The site on this GAF domain-containing protein from Enterobacteriaceae posed a problem of mixed chemistry. Its helices presented alanines, leucines and a proline, which offer nonpolar surface to cover, beside acidic and basic side chains that are costly to bury without a partner. The starting minibinder, 74 residues long, met this surface with two helices and the loop between them.

Target sequence: MKRETWNVPHQAQGVTFASIYRRKKAMLTLGQAALEDAWEYMAPRECALLILDETACILSRNGDPQTLQQLSVLGFNDGTYCAEGIIGTCALSLAAISGQAVKTMADQHFKQALWNWAFCATPLFDSKGRLTGTIALACPVEQTTAADLPLTLAIAREVGTFTADGQFAR

Starting binder sequence: MTKEEALKLLKESIESFKKNMEKVNKTFIEMGVDLDDEKDAKGVKDTYSIAGYQDGKNLVAIVEQYIEDQEAAQ

Computed backbone of the complex, before any changes:
């Protein structure tokens, strides 16, 4: 994998995406409500909010239409696989791998195509403590703030999360 | 639900909110939030606004369920 090359990531589509979506319906019901509430109550800004499954597949997106369009140009759409082996080092997969809230930005990303971006992500766990997905915030790197990671944690509270140290969020 | 159960749930929810906000506040410190930076301050405001809305909605839901249960019992 080279830092300077970028190919649009693989995307689950059609029946494959519908199957993943259906299997994750419980998490999505809570997560989509949390994203809608967050977007309604945030001050206007250039950011997107994402829900991913346990394999870092994007299931749902919300937020600023222009930011969502920019993500679409990168190929970050519903069904896109954001695993480290596909897009390189990024919070979108590292949160699930580490079991902790993670922020990556600019040249912390392996791929240069992501150097204009910041990502904050936190893993989601079900009531049995199993990883079920990820809540994330994405924005242009010049728009990220030190508050973005704790903001992401606050948004995820309605879905319920564990940290890597085993603490329950709720 | 009974009145005693509703009051217990309200108390437990308030304690849960306090505990969960400790984690968020700790993360503000770890990330080096600077309230003199306008973007950081707006982000902190948004975080508490979202958390306050979530917490308020959950408390209201407990009260509404109690009221509904009392009306159904009438």
């Amino acid at each position: 994998m080279k830092r300077e090359t970028w190919n649009v990531p693989h995307q689950a589509q059609g029946v494959t995406f519908a199957s993943i979506y259906r299997r994750k319906k419980a998490m999505l019901t809570l997560g989509q409500a949390a994203l809608e509430d967050a977007w309604e109550y945030m001050a206007p800004r250039e950011c997107a909010l994402l829900i991913l499954d346990e394999t870092a597949c994007i299931l749902s997106r919300n937020g600023d239409p222009q930011t969502l369009q920019q993500l679409s140009v990168l190929g970050f759409n519903d069904g896109t696989y954001c695993a480290e082996g596909i897009i390189g080092t990024c919070a979108l997969s590292l949160a699930a791998i580490s079991g902790q809230a993670v922020k990556t930005m600019a040249d912390q990303h392996f791929k240069q195509a992501l150097w204009n971006w910041a990502f904050c992500a936190t893993p989601l766990f079900d009531s049995k403590g199993r990883l079920t997905g990820t809540i994330a915030l994405a924005c242009p790197v010049e728009q990220t703030t030190a508050a973005d990671l704790p903001l992401t944690l606050a948004i995820a509270r309605e879905v319920g999360t564990f940290t890597a140290d085993g603490q329950f969020a709720r | 639900m009974t009145k005693e159960e509703a009051l217990k749930l309200l108390k437990e929810s308030i304690e849960s909110f306090k505990k969960n906000m400790e984690k968020v506040n700790k993360t503000f410190i770890e990330m080096g939030v600077d309230l003199d930076d306008e973007k950081d301050a707006k982000g902190v405001k948004d975080t508490y606004s979202i958390a306050g809305y979530q917490d308020g909605k959950n408390l209201v839901a407990i009260v509404e369920q109690y009221i509904e249960d009392q009306e159904a019992a009438q």

All structures and binding outcomes here were computed, and none came from an assay.

The first candidate carried the binder mutations F17→Y + K39→Y, and it was predicted to bind far more weakly than the starting design. Position 17, in the first helix, only grazed target R157 with either ring. In the second helix, K39 had hydrogen-bonded to the backbone of target E142 and rested against T145, whereas tyrosine merely brushed T145. Binder Q54 also lost its bond to the backbone of target A154.

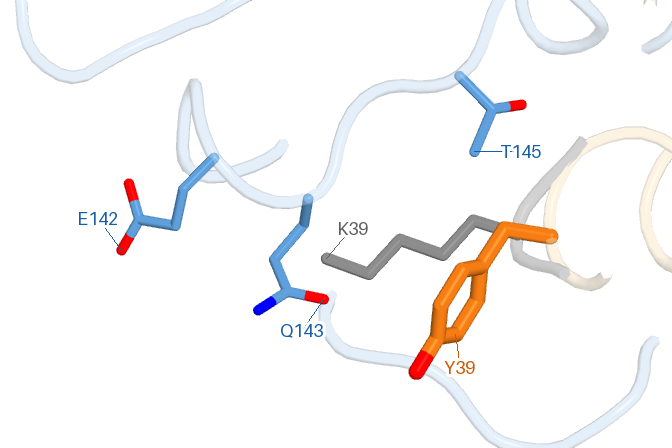
K39→Y near target E142, Q143 and T145, with the old side chain gray, the new one orange and target residues blue. Each close-up shows one of several predicted models, with close polar atoms joined by dashes; the text counts only contacts that most of the models share.

With F28→W alone, the binder was expected to bind much less tightly. This first-helix phenylalanine had lain against target A147 and P150, and tryptophan kept only P150. The larger indole probably could not seat itself against both.

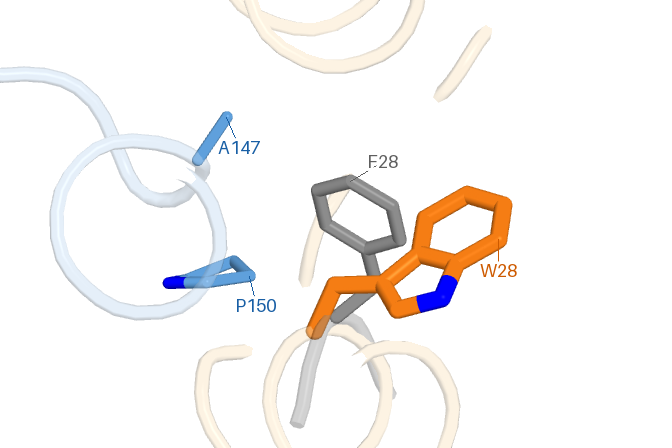
F28→W beside target A147 and P150.

Grafting M31→E + E38→P + Q54→Y onto the starting design improved its predicted grip, making this the current lead. In the second helix, Y54 traded glutamine's hydrogen bond to the backbone of target A154 for one to the backbone of A34, and lay against A34 and E158. Binder E31 kept methionine's contacts with target A146 and L149, while P38, early in the second helix, had no steady partner. Elsewhere, binder S16 gained a bond to target R157, and binder K57 lost its salt bridge to target E158. The tyrosine was a plausible contributor, but no mutation was tested separately.

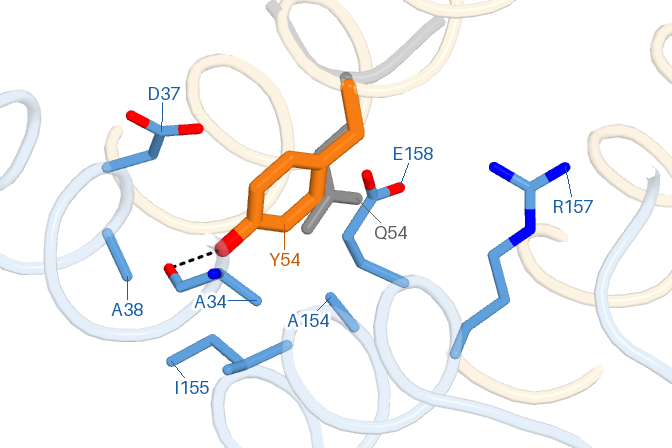
Q54→Y among target A34, A154, I155 and E158.

The next candidate, E12→P + F28→Q + E31→K, severely impaired modeled binding. No reliable pose emerged, so contacts could not explain the loss. Proline may have disrupted the first helix, and glutamine removed the ring that had covered target A147 and P150.

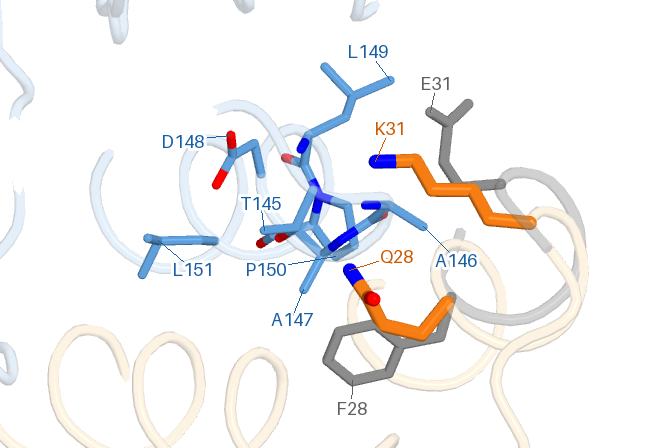
E31→K and F28→Q laid onto the earlier design's pose, near target A146, A147, L149 and P150.

With V24→F + T27→L + D40→I, binding was expected to be much weaker. In the first helix, F24 settled against target L153, A154 and R157, but L27 kept only P150, giving up threonine's contacts with L149 and L153. In the second, I40 leaned on target T145 and could not replace aspartate's hydrogen bond to the A146 backbone. The added hydrophobic bulk apparently did not repay these losses.

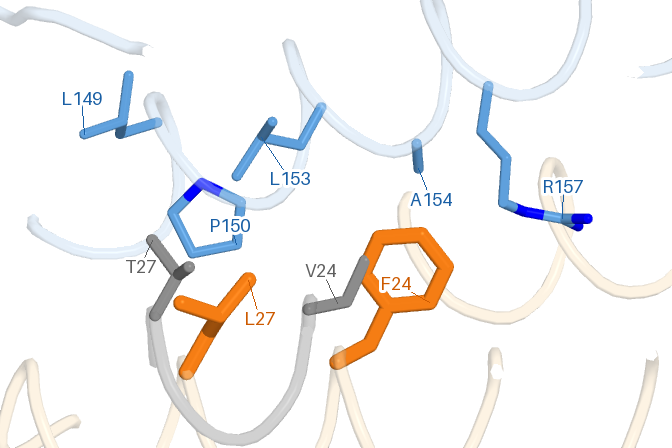
V24→F and T27→L against target L149, P150, L153, A154 and R157.

Adding E31→D + D46→E + Y54→H to the current lead greatly loosened its predicted hold. Binder D46 and Y54 had bonded to the target backbone at A43 and A34, respectively, and such bonds depend on side-chain reach. The candidate could not be placed with confidence, however, so the cause stayed open.

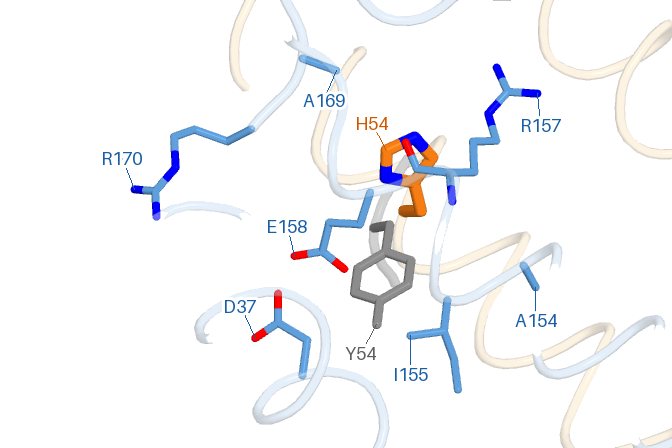
Y54→H with target D37, A154, R157 and E158.

Modeling E12→Y + E31→K + G43→P indicated badly impaired binding, again without a trustworthy pose. Binder E12 had made no steady contact, while G43 had skimmed target A147. A proline there could have distorted the second helix, though the charge reversal beside target A146 and L149 was also suspect.

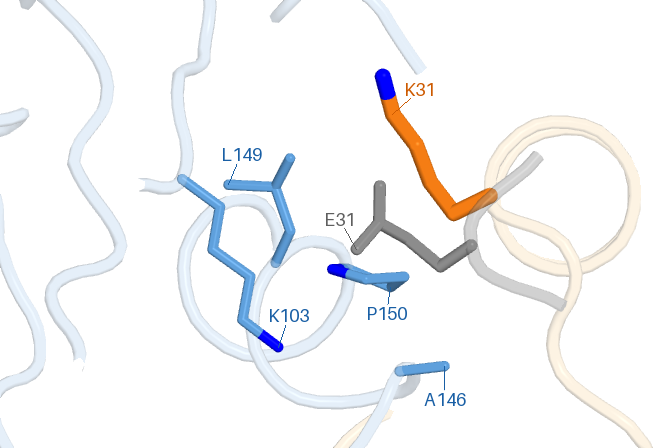
E31→K near target K103, A146, L149 and P150.

With L9→F + S16→G + E31→Q, the binder was expected to hold far less tightly. Position 9 stayed off the interface, and Q31 preserved the contacts with target A146 and L149. Glycine gave up serine's hydrogen bond to target R157 and may also have destabilized the first helix.

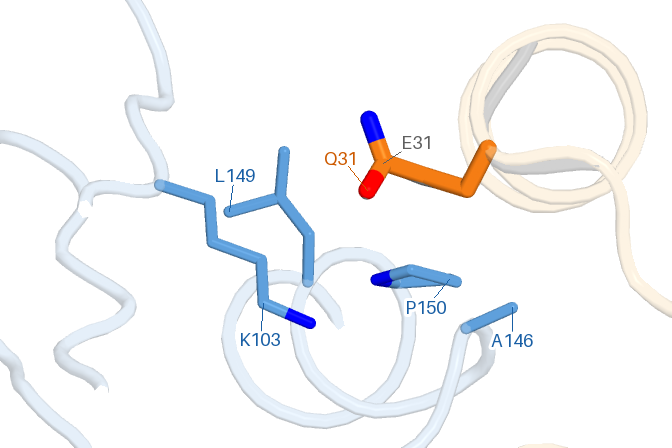
E31→Q near target K103, A146, L149 and P150.

Introducing K23→Y + F28→D sharply weakened the computed grip. Either side chain at position 23 rested on target L153, but D28 lost target A147, and binder Y54 lost its hold on target A34. Like the tryptophan and glutamine candidates, this suggested that the nonpolar patch suited both the shape and the hydrophobicity of phenylalanine.

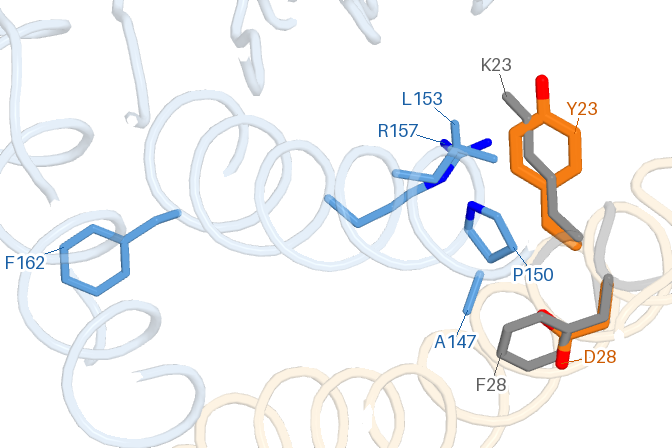
K23→Y and F28→D with target A147, P150 and L153.

The candidate S16→Y + D40→I + Y54→F appeared in the model to bind much more poorly. Y16 reached target T161 and F168 at the expense of the bond to R157. I40 lost the backbone bond to target A146, and F54, lacking a hydroxyl, lost the one to target A34 while keeping its ring there. Packing seemed a poor substitute for these hydrogen bonds.

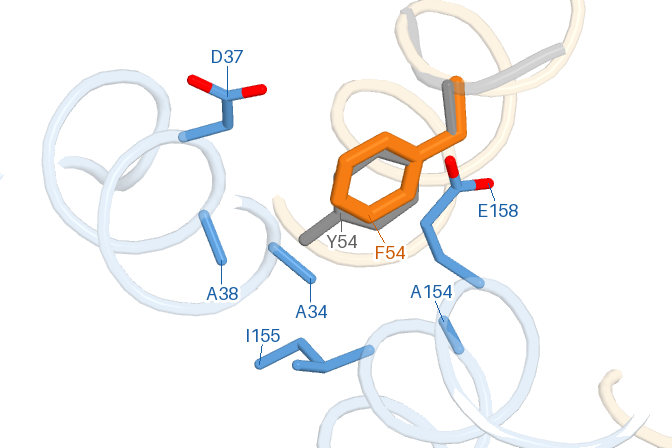
Y54→F among target A34, D37 and E158.

With F17→E + D40→E + N58→S, the binder was expected to bind less tightly. Position 17 still only grazed target R157, and S58 lost asparagine's hydrogen bond to target E158. E40 kept its charge but exchanged the target A146 bond for contact with T145, hinting that aspartate's length mattered. Binder S16 also let go of target R157.

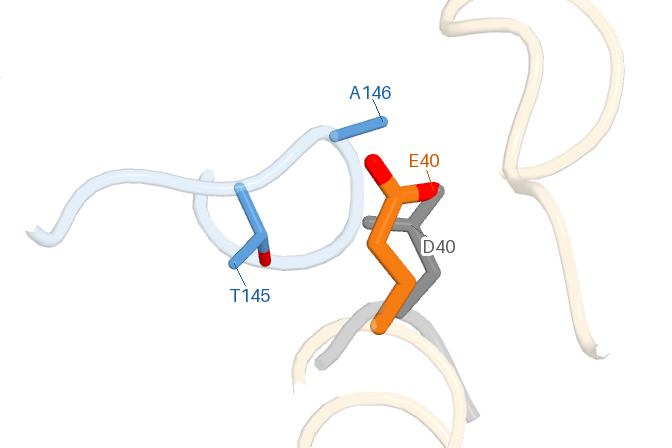
D40→E beside target T145 and A146.

The pair V24→R + K42→Y greatly impaired modeled binding. Binder V24 had sat lightly over nonpolar target P150, L153 and A154, while K42, in the second helix, had touched target A43 and bonded to the P44 backbone. A long, charged arginine may have fitted that nonpolar patch poorly, but without a dependable pose this remained a guess.

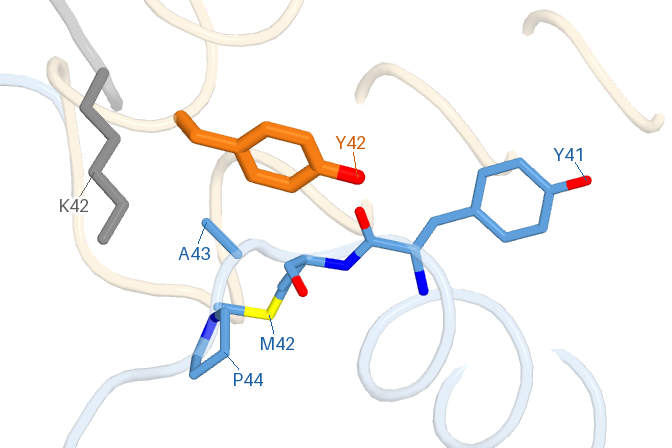
K42→Y laid onto the earlier design's pose, near target Y41, M42, A43 and P44.

Grafting F17→Y + K39→Q onto the current lead left its predicted grip about the same, and the lead was kept. Y17 remained marginal, and Q39 lost the bond to the target E142 backbone, so that bond looked dispensable here. The first candidate's setback may therefore have reflected tyrosine at position 39, although the two backgrounds differed.

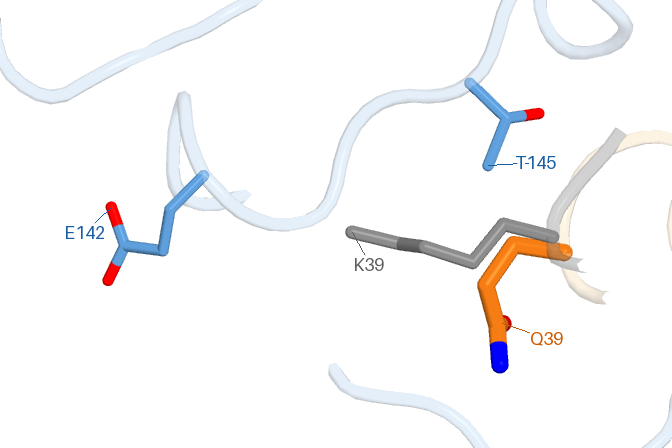
K39→Q near target E142 and T145.

With L9→F + S13→N + D40→H, binding was expected to be far weaker. F9 now reached target F168, and N13, like serine, only skimmed target R157. H40 rested on target T145 and lost the bond to the A146 backbone, as isoleucine and glutamate had, which made that loss a likely cause.

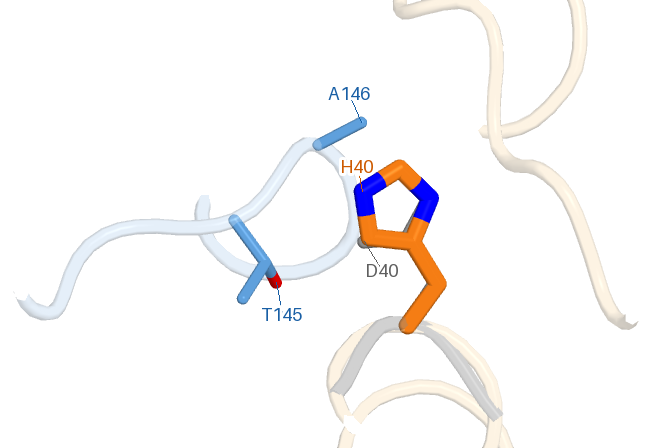
D40→H beside target T145 and A146.

Adding D55→Q alone tightened the predicted hold, and this candidate became the current lead. The second-helix aspartate had scarcely reached target R157 in the previous lead, whereas glutamine hydrogen-bonded to it. Binder N58 also gained contact with target F162. Reach seemed to matter more than complementary charge at this position.

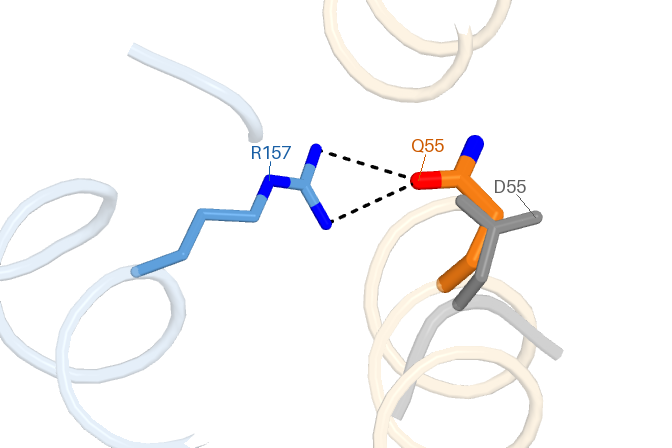
D55→Q beside target R157.

Modeling I50→K + A51→V pointed to much poorer binding. In the second helix, I50 had covered target A38, Y41 and M42. Lysine formed salt bridges with target D37 and E158 but abandoned Y41 and M42, and binder Y54 lost its hold on target A34. Neither the new ion pairs nor V51's closer contact with target A154 appeared to make up for this.

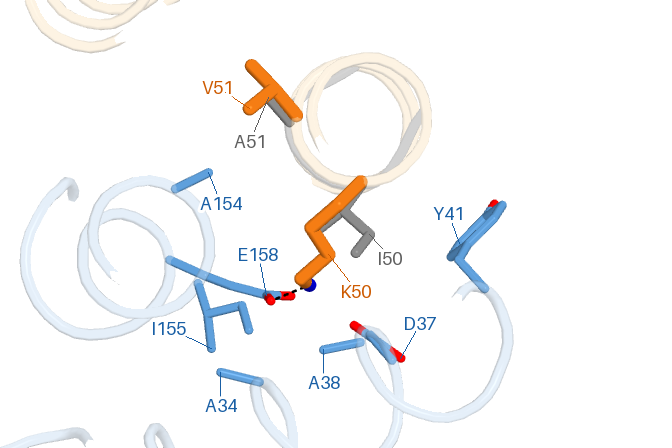
I50→K and A51→V among target D37, A38, Y41, A154 and E158.

With K8→R + S13→E, the binder was expected to bind more tightly, and both mutations were kept. In the first helix, E13 turned serine's glancing contact with target R157 into a salt bridge and also bonded to it through its own backbone. Binder A61 gained target R170, while binder N58 lost target F162. Position 8 had no steady partner before or after, so glutamate was the likelier contributor, though it was not tested alone.

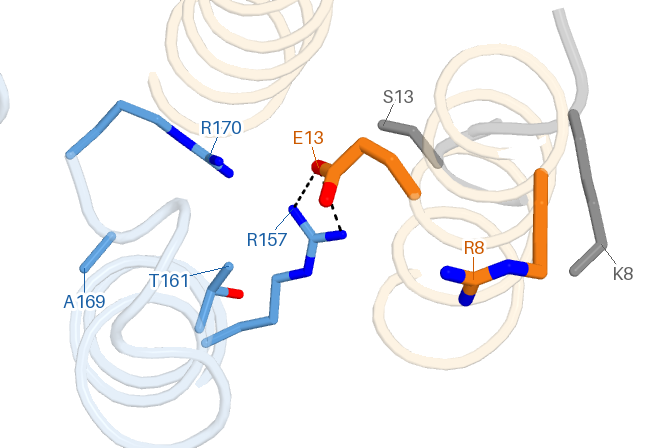
S13→E and K8→R with target R157, T161, A169 and R170.

This last candidate was the best overall. It carried K8→R + S13→E + M31→E + E38→P + Q54→Y + D55→Q, had a confidently modeled interface, and was predicted to bind far better than the starting design.

Final binder sequence: MTKEEALRLLKEEIESFKKNMEKVNKTFIEEGVDLDDPKDAKGVKDTYSIAGYYQGKNLVAIVEQYIEDQEAAQ

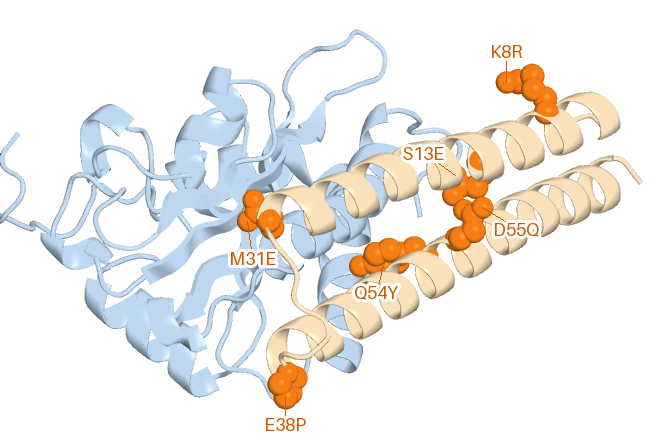
The whole final complex, with the target pale blue, the binder pale orange and side chains that differ from the start as orange spheres.

The predictions favored close-fitting cover for two nonpolar patches: binder F28, with the compact V24 and T27, over the target surface from A147 to A154, and binder I50 over target A38, Y41 and M42. They also favored hydrogen bonds to the target backbone, from a short aspartate at binder position 40 to A146 and from a tyrosine at 54 to A34. The target's charges were best met by polar partners, with binder E13 and S16 at R157 and a glutamine nearby at 55, binder K57 at D37, and binder N58 at E158 and R170. Candidates fared poorly in the models when they enlarged or removed the ring at 28, put a charge at 24 or 50, placed proline at 12 or 43, or traded those backbone bonds for packing, although most of these mutations came in combination with others.